Designing a Minibinder Against a DUF2218 Domain: Lecture Notes

The target is a DUF2218 domain-containing protein from Nonomuraea, and the binder is a 63-residue minibinder.

Target sequence: MLRSTAHVATDRPERYAKQLVSHLGHKAAAEHTGSGCATITFRSGACSLRSSQGVLVLVVEAADLDALGGVQDVVTRHLLRFAAHEELHVDWTGSRR

Starting binder sequence: SEEILKELEEIDKILTEDMSILQKMFDIVEEKGGSKEEEKIVEKAFGIVSILSDIVEELIAQQ

Every structure and every ranking below was computed, and nothing was measured, so whether any of these designs really binds is unknown.

The site on the target is strongly basic. Its helices supply R15, K18, Q19, H23, H26, K27, R77, R81 and the aromatic F82, and nearby loops add R12 and H85. The binder meets it with two helices. On helix 1, M19 lies against target R81 and F82, and F26 lies against target R15. Q23 hydrogen-bonds to target R15 and Q19 and to the backbone of target F82, while D27 and E30 form salt bridges with target arginines. On helix 2, F46 covers target Q19 and F82, S50 and S53 hydrogen-bond to target H23 and R81, and the acids D54 and E57 face target K27, R77 and R81. Each round below mutated the template, meaning the best design so far.

Round 1. The mutation was F26L, on helix 1, and it ranked far worse, so the template stayed as it was. F26 had rested on target R15; with leucine, the model gave no dependable placement of the binder, so there are no new contacts to read. One possible reason is the loss of the aromatic ring, which can stack well on an arginine.

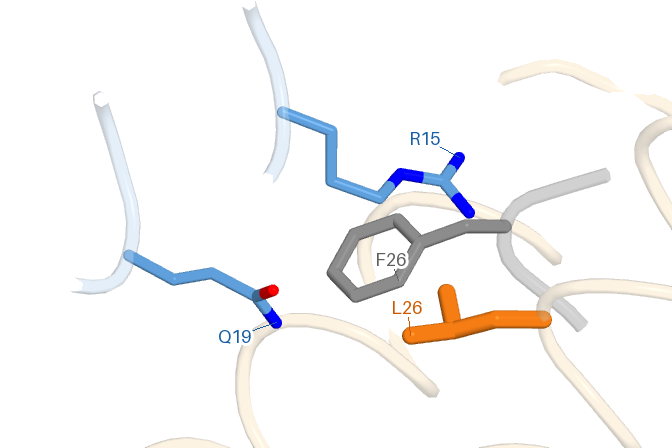
Close-up of F26L with target residues R15 and Q19; the old side chain is gray, the new one orange and the target blue. Each close-up shows one of several predicted models, with close polar atoms joined by dashes; a bond that most other predictions lack is treated as absent in the text.

Round 2. I51V + E57V, both on helix 2, was predicted to be severely damaging, and the template was kept. I51 had made only slight contact with target H23, whereas E57 held salt bridges with target R77 and R81. No trustworthy complex came back. Valine cannot pair with an arginine's charge, which may be the larger part of the problem, but the two mutations were not separated.

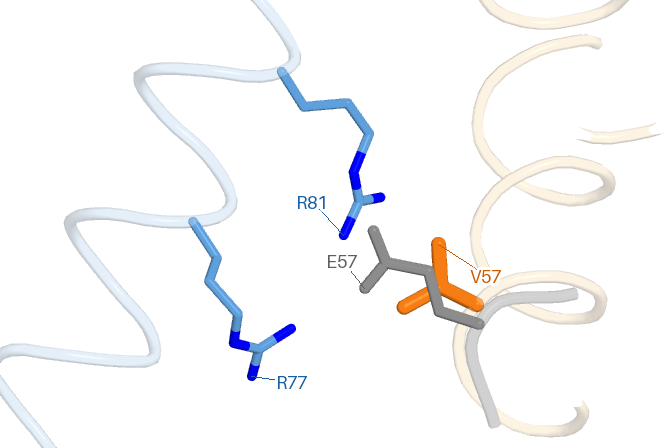
Close-up of E57V, laid onto the earlier design's pose, with target residues R77 and R81.

Round 3. G47E, on helix 2, ranked far better and became the new template. G47 had no steady contact with the target. E47 hydrogen-bonded to target H26 and lay against it, although S50 lost its hydrogen bond to target H23. The likely gain is a polar, acidic side chain where glycine had offered none to a histidine.

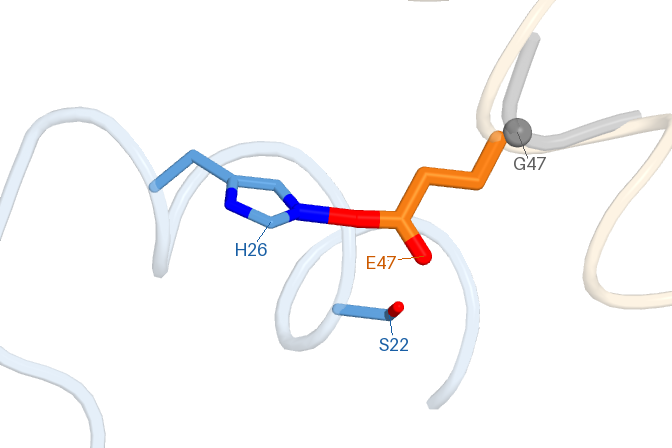
Close-up of G47E with target residues S22 and H26.

Round 4. F26V was tried on the E47 template and was predicted to bind far worse, so it was dropped. The phenylalanine's contact with target R15 was again replaced by a complex too uncertain to interpret. Valine is smaller than phenylalanine and has no ring, so it probably covers the arginine less well.

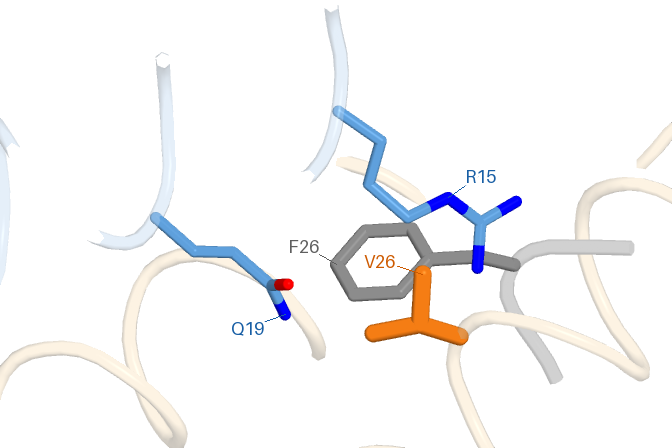
Close-up of F26V with target residues R15 and Q19.

Round 5. Q23N + S53A ranked worse, and the template did not change. N23 kept its backbone hydrogen bond to target R15 and its side-chain bonds to target Q19 and the backbone of F82, but lost the side-chain bond to R15. A53 still touched target R81 and bonded to it through its backbone, without the serine's side-chain bond. S50 regained its bond to target H23 and also met F82. The lost polar contacts may have outweighed those gains, though this round cannot say which mutation mattered more.

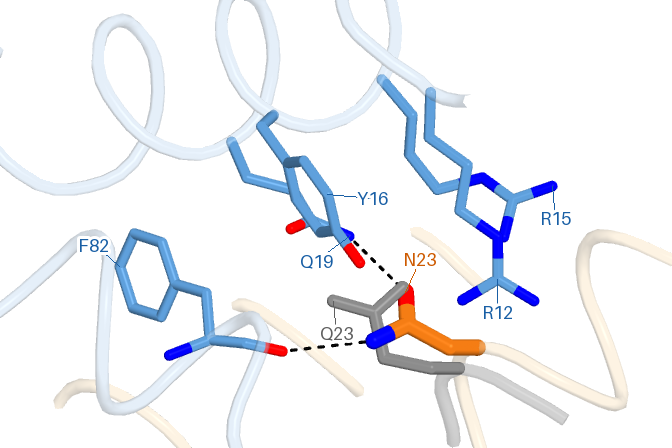
Close-up of Q23N with target residues R12, R15, Y16, Q19 and F82.

Round 6. K24R + S50K was predicted to be highly damaging, leaving the template in place. K24 had no steady contact with the target, while S50 sat against target H23. The model could not place the variant reliably. A long, positively charged lysine at position 50 seems a poor match for so basic a surface, but the pair was tested only together.

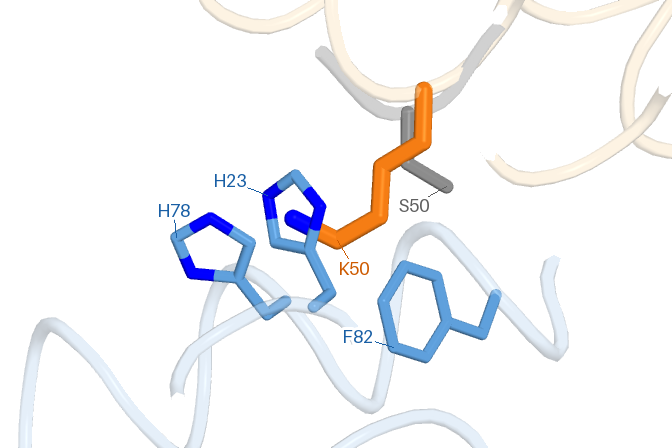
Close-up of S50K, laid onto the earlier design's pose, with target residues H23, H78 and F82.

Round 7. E47D, which keeps the charge but shortens the side chain, ranked worse and was not carried forward. Like E47, D47 hydrogen-bonded to target H26 and rested against it. The contacts therefore do not explain the drop.

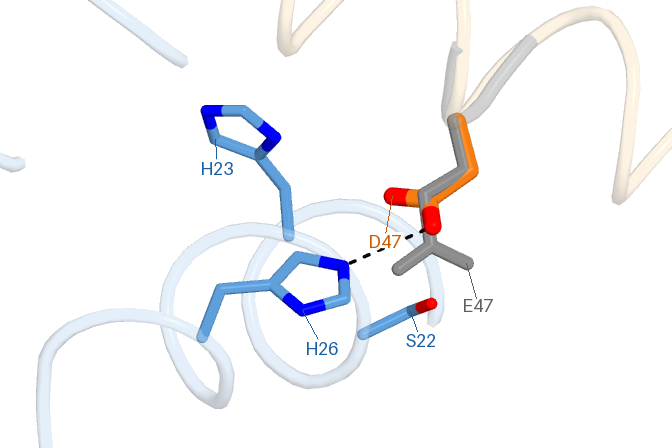
Close-up of E47D with target residues S22, H23 and H26.

Round 8. T16I + F26L, both on helix 1, ranked better and became the new template. T16 had only grazed target R81 and A84; I16 settled against R81. L26 kept the contact with target R15 that F26 had made. On helix 2, E47 gained a hydrogen bond to target S22, and S50 gained one to H23 along with contact to F82, while S53 lost its hold on R81. Isoleucine's larger nonpolar surface may have helped, but the pair shares the credit. F26L had done badly alone in the starting design, so its effect seems to depend on its surroundings.

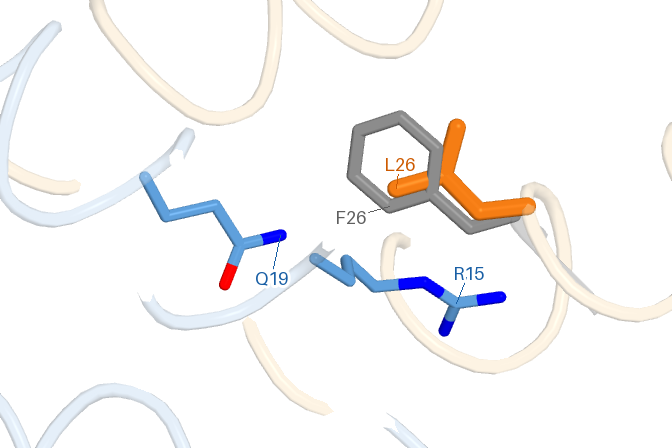
Close-up of F26L with target residues R15 and Q19.

Round 9. S35T, in the loop between the helices, ranked about the same, and the template was retained. Neither serine nor threonine made steady contact with the target. E47 lost its hydrogen bond to target S22, with no visible cost in the ranking. A small change away from the interface would be expected to matter little.

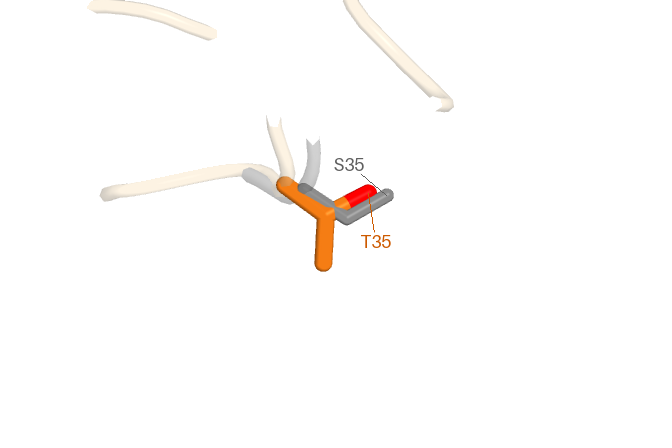
Close-up of S35T, with no target residue close enough to be drawn.

Round 10. E43D + S50A, both on helix 2, was predicted to bind better and became the new template. D43 kept the salt bridge that E43 had made with target K18. A50 gave up the serine's hydrogen bond to target H23 but still lay against H23 and F82. E47 now bonded to H23 as well as H26, while losing its bond to S22 and its packing on H26. Small, nonpolar alanine may suit the space beside F82, though the two mutations were never tested apart.

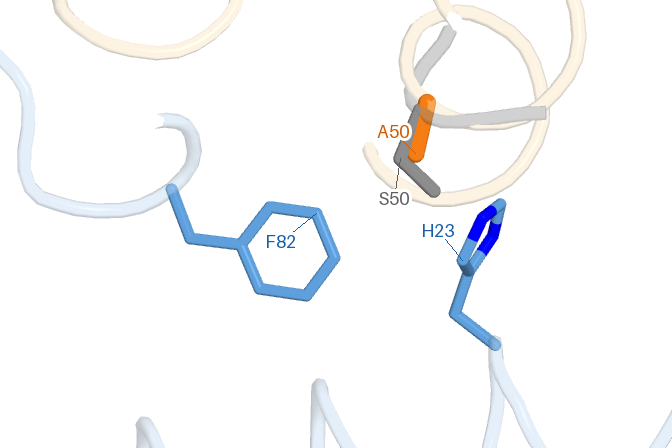
Close-up of S50A with target residues H23 and F82.

Round 11. Q23D + S53R ranked far worse, so neither mutation was kept. Q23 had been bonding to target R15, Q19 and the backbone of F82, and S53 had made only light contact with target R81. The variant yielded no clear binding arrangement. Arginine at 53 would bring positive charge towards another arginine, a plausible source of repulsion, but the share owed to Q23D is unknown.

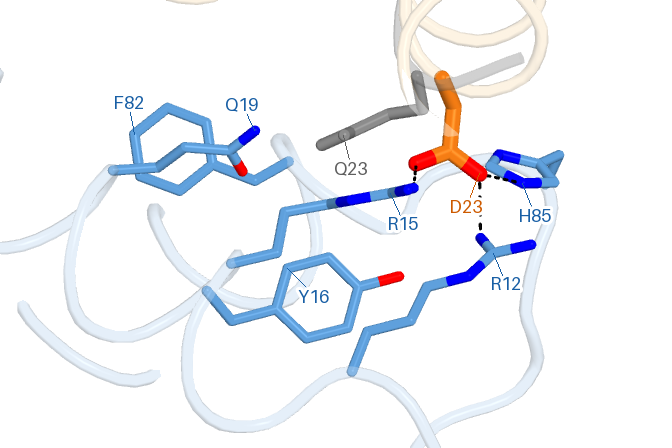
Close-up of Q23D with target residues R12, R15, Y16, Q19, F82 and H85.

Round 12. D54E, on helix 2, was predicted to be damaging, and the template held. E54 kept the salt bridge with target K27 and the hydrogen bond to H78, but lost the one to H23. The charge is the same, so the extra length of glutamate is the likelier culprit.

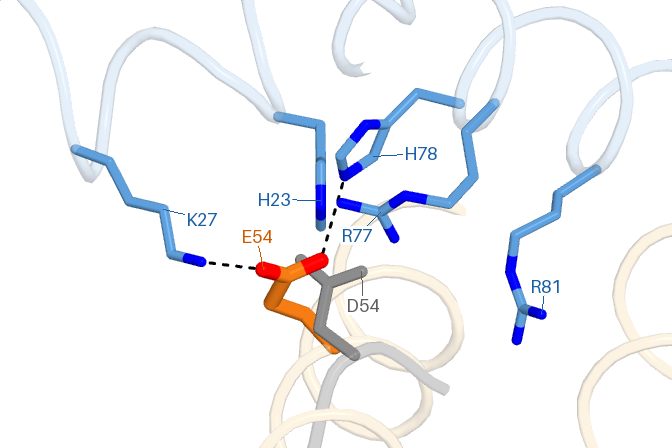
Close-up of D54E with target residues H23, K27, R77, H78 and R81.

Round 13. E17G + Q23N was predicted to be tolerated, ranking about the same, and the template was unchanged. Neither E17 nor G17 made steady contact with the target. N23 again lost only its side-chain bond to target R15, and the binder's E39 gained a salt bridge with target K18. That new charge pair may have offset the lost bond.

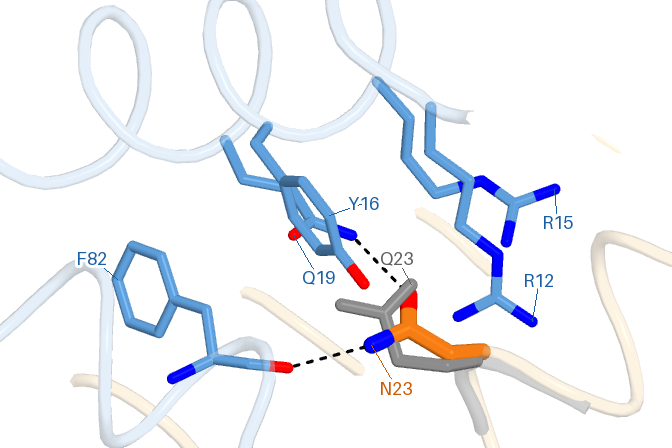
Close-up of Q23N with target residues R12, R15, Y16, Q19 and F82.

Round 14. Q23N, now alone, made no real difference to the ranking, and the template stayed. The side-chain bond to target R15 was lost once more, while those to Q19 and the backbone of F82 remained, as did the backbone bond to R15. E47 also packed on target H26. Asparagine has the same amide group as glutamine, which may be why it can stand in here.

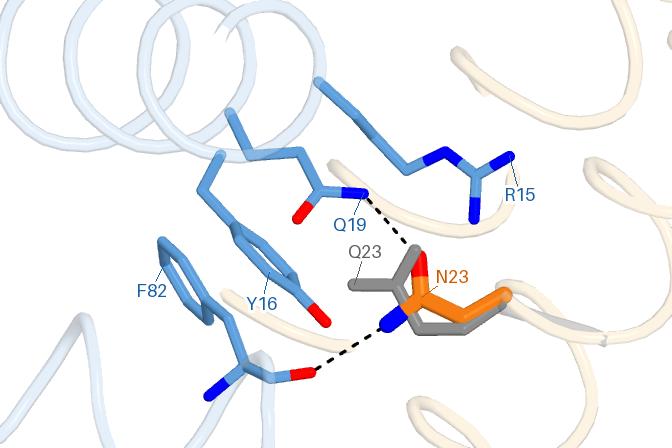
Close-up of Q23N with target residues R15, Y16, Q19 and F82.

Round 15. A50W was predicted to bind far worse and was discarded. W50 kept contact with target H23 and F82 and added H78. Elsewhere, D12 gained a salt bridge with target R81 and Q23 touched F82, but E47 lost its bonds to H23 and H26, and D54 lost its bond to H78. The bulk of tryptophan probably disturbed its polar neighbors.

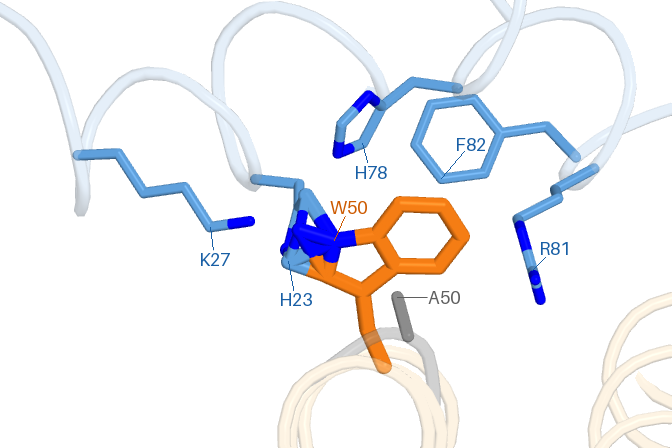
Close-up of A50W with target residues H23, K27, H78, R81 and F82.

Round 16. Q23E + D54H ranked far worse, and the template was left alone. Q23 had its usual bonds to target R15, Q19 and F82, and D54 had bonded to target H23 and H78 and paired with K27. The modelled complex was too unsettled to show what replaced them. Histidine cannot supply the negative charge that K27 had been meeting, a likely contributor, though Q23E may also have done harm.

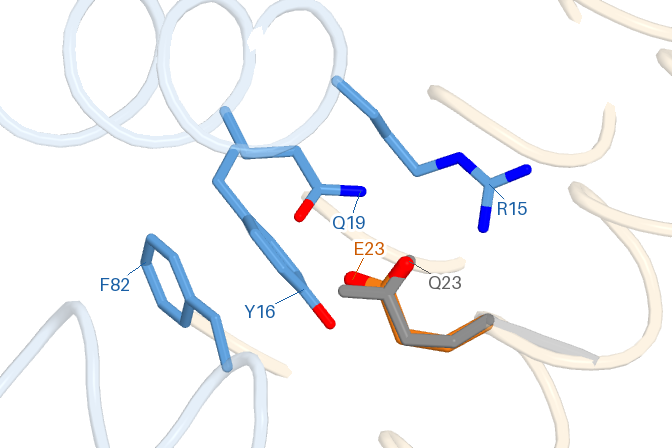
Close-up of Q23E, laid onto the earlier design's pose, with target residues R15, Y16, Q19 and F82.

Round 17. K24M + D27E, on helix 1, ranked worse and was set aside. Position 24 had no steady target contact before or after. E27 kept its salt bridge with target R12 but lost the one with R15, and Q23 lost both its backbone and side-chain bonds to R15. The longer acid may fit this spot less well, although K24M was not ruled out.

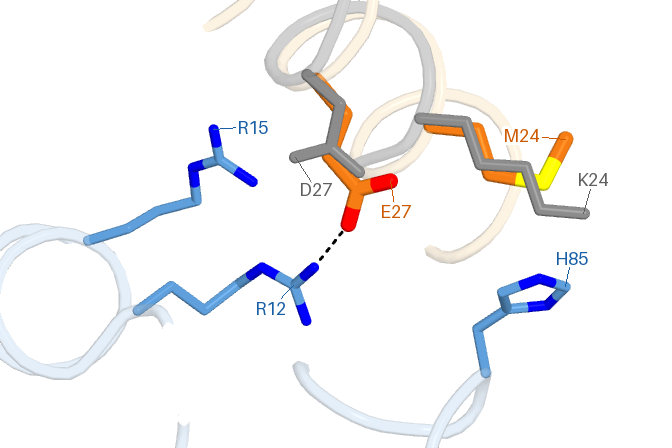
Close-up of D27E and K24M with target residues R12, R15 and H85.

Round 18. E47V + I51T, on helix 2, was predicted to be damaging, and the template stood. E47 had hydrogen-bonded to target H23 and H26; V47 only brushed S22 and H23. Position 51 made slight contact with H23 both before and after. Valine has no polar group to offer the histidines, which probably accounts for much of the loss.

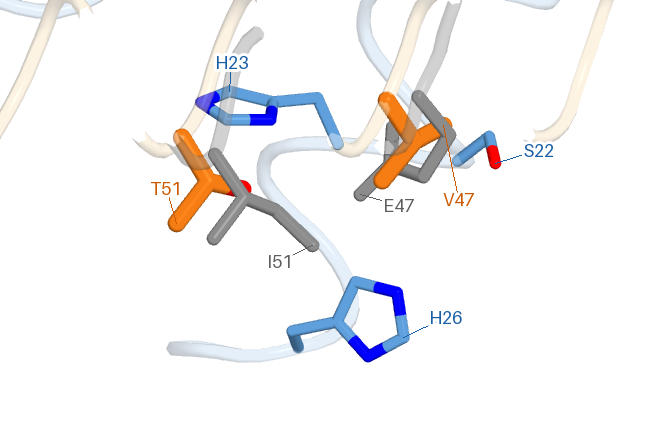
Close-up of E47V and I51T with target residues S22, H23 and H26.

The best design overall is therefore the template from round 10, which carries T16I, F26L, E43D, G47E and S50A. It ranked far better than the starting design.

Final binder sequence: SEEILKELEEIDKILIEDMSILQKMLDIVEEKGGSKEEEKIVDKAFEIVAILSDIVEELIAQQ

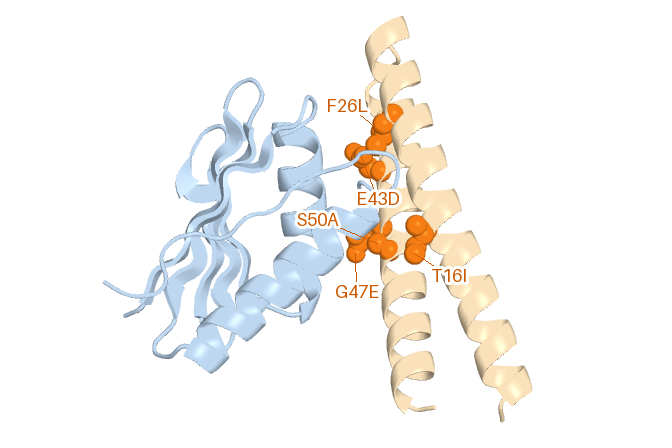
The whole final complex, with the target in pale blue, the binder in pale orange and the side chains that differ from the start as orange spheres.

What does this target want from a binder? The predictions favor acids facing its basic surface. Position 47 gives the clearest case: glutamate ranked far above glycine and above aspartate, and the round with valine there also lost ground. Position 54 favors aspartate over glutamate, and position 27 probably does too, though D27E was tested only with K24M. An acid at 57 also looks valuable, with the same caution about its partner mutation. At 43, aspartate kept the salt bridge with target K18.

Position 50 favors something small beside target H23 and F82: alanine came in with a better-ranked pair, tryptophan alone was heavily penalized, and lysine failed in company. Position 23 favors an uncharged amide, since asparagine alone matched glutamine, while both acids appeared only in failed pairs. Position 26 needs a nonpolar side chain over target R15, but the choice depends on context: leucine failed in the starting design and was accepted alongside I16. M19 and F46 also cover target F82, but they were never varied.

The things to avoid are bulk at 50, loss of the acid at 47 and, more tentatively, added positive charge at 50 or 53.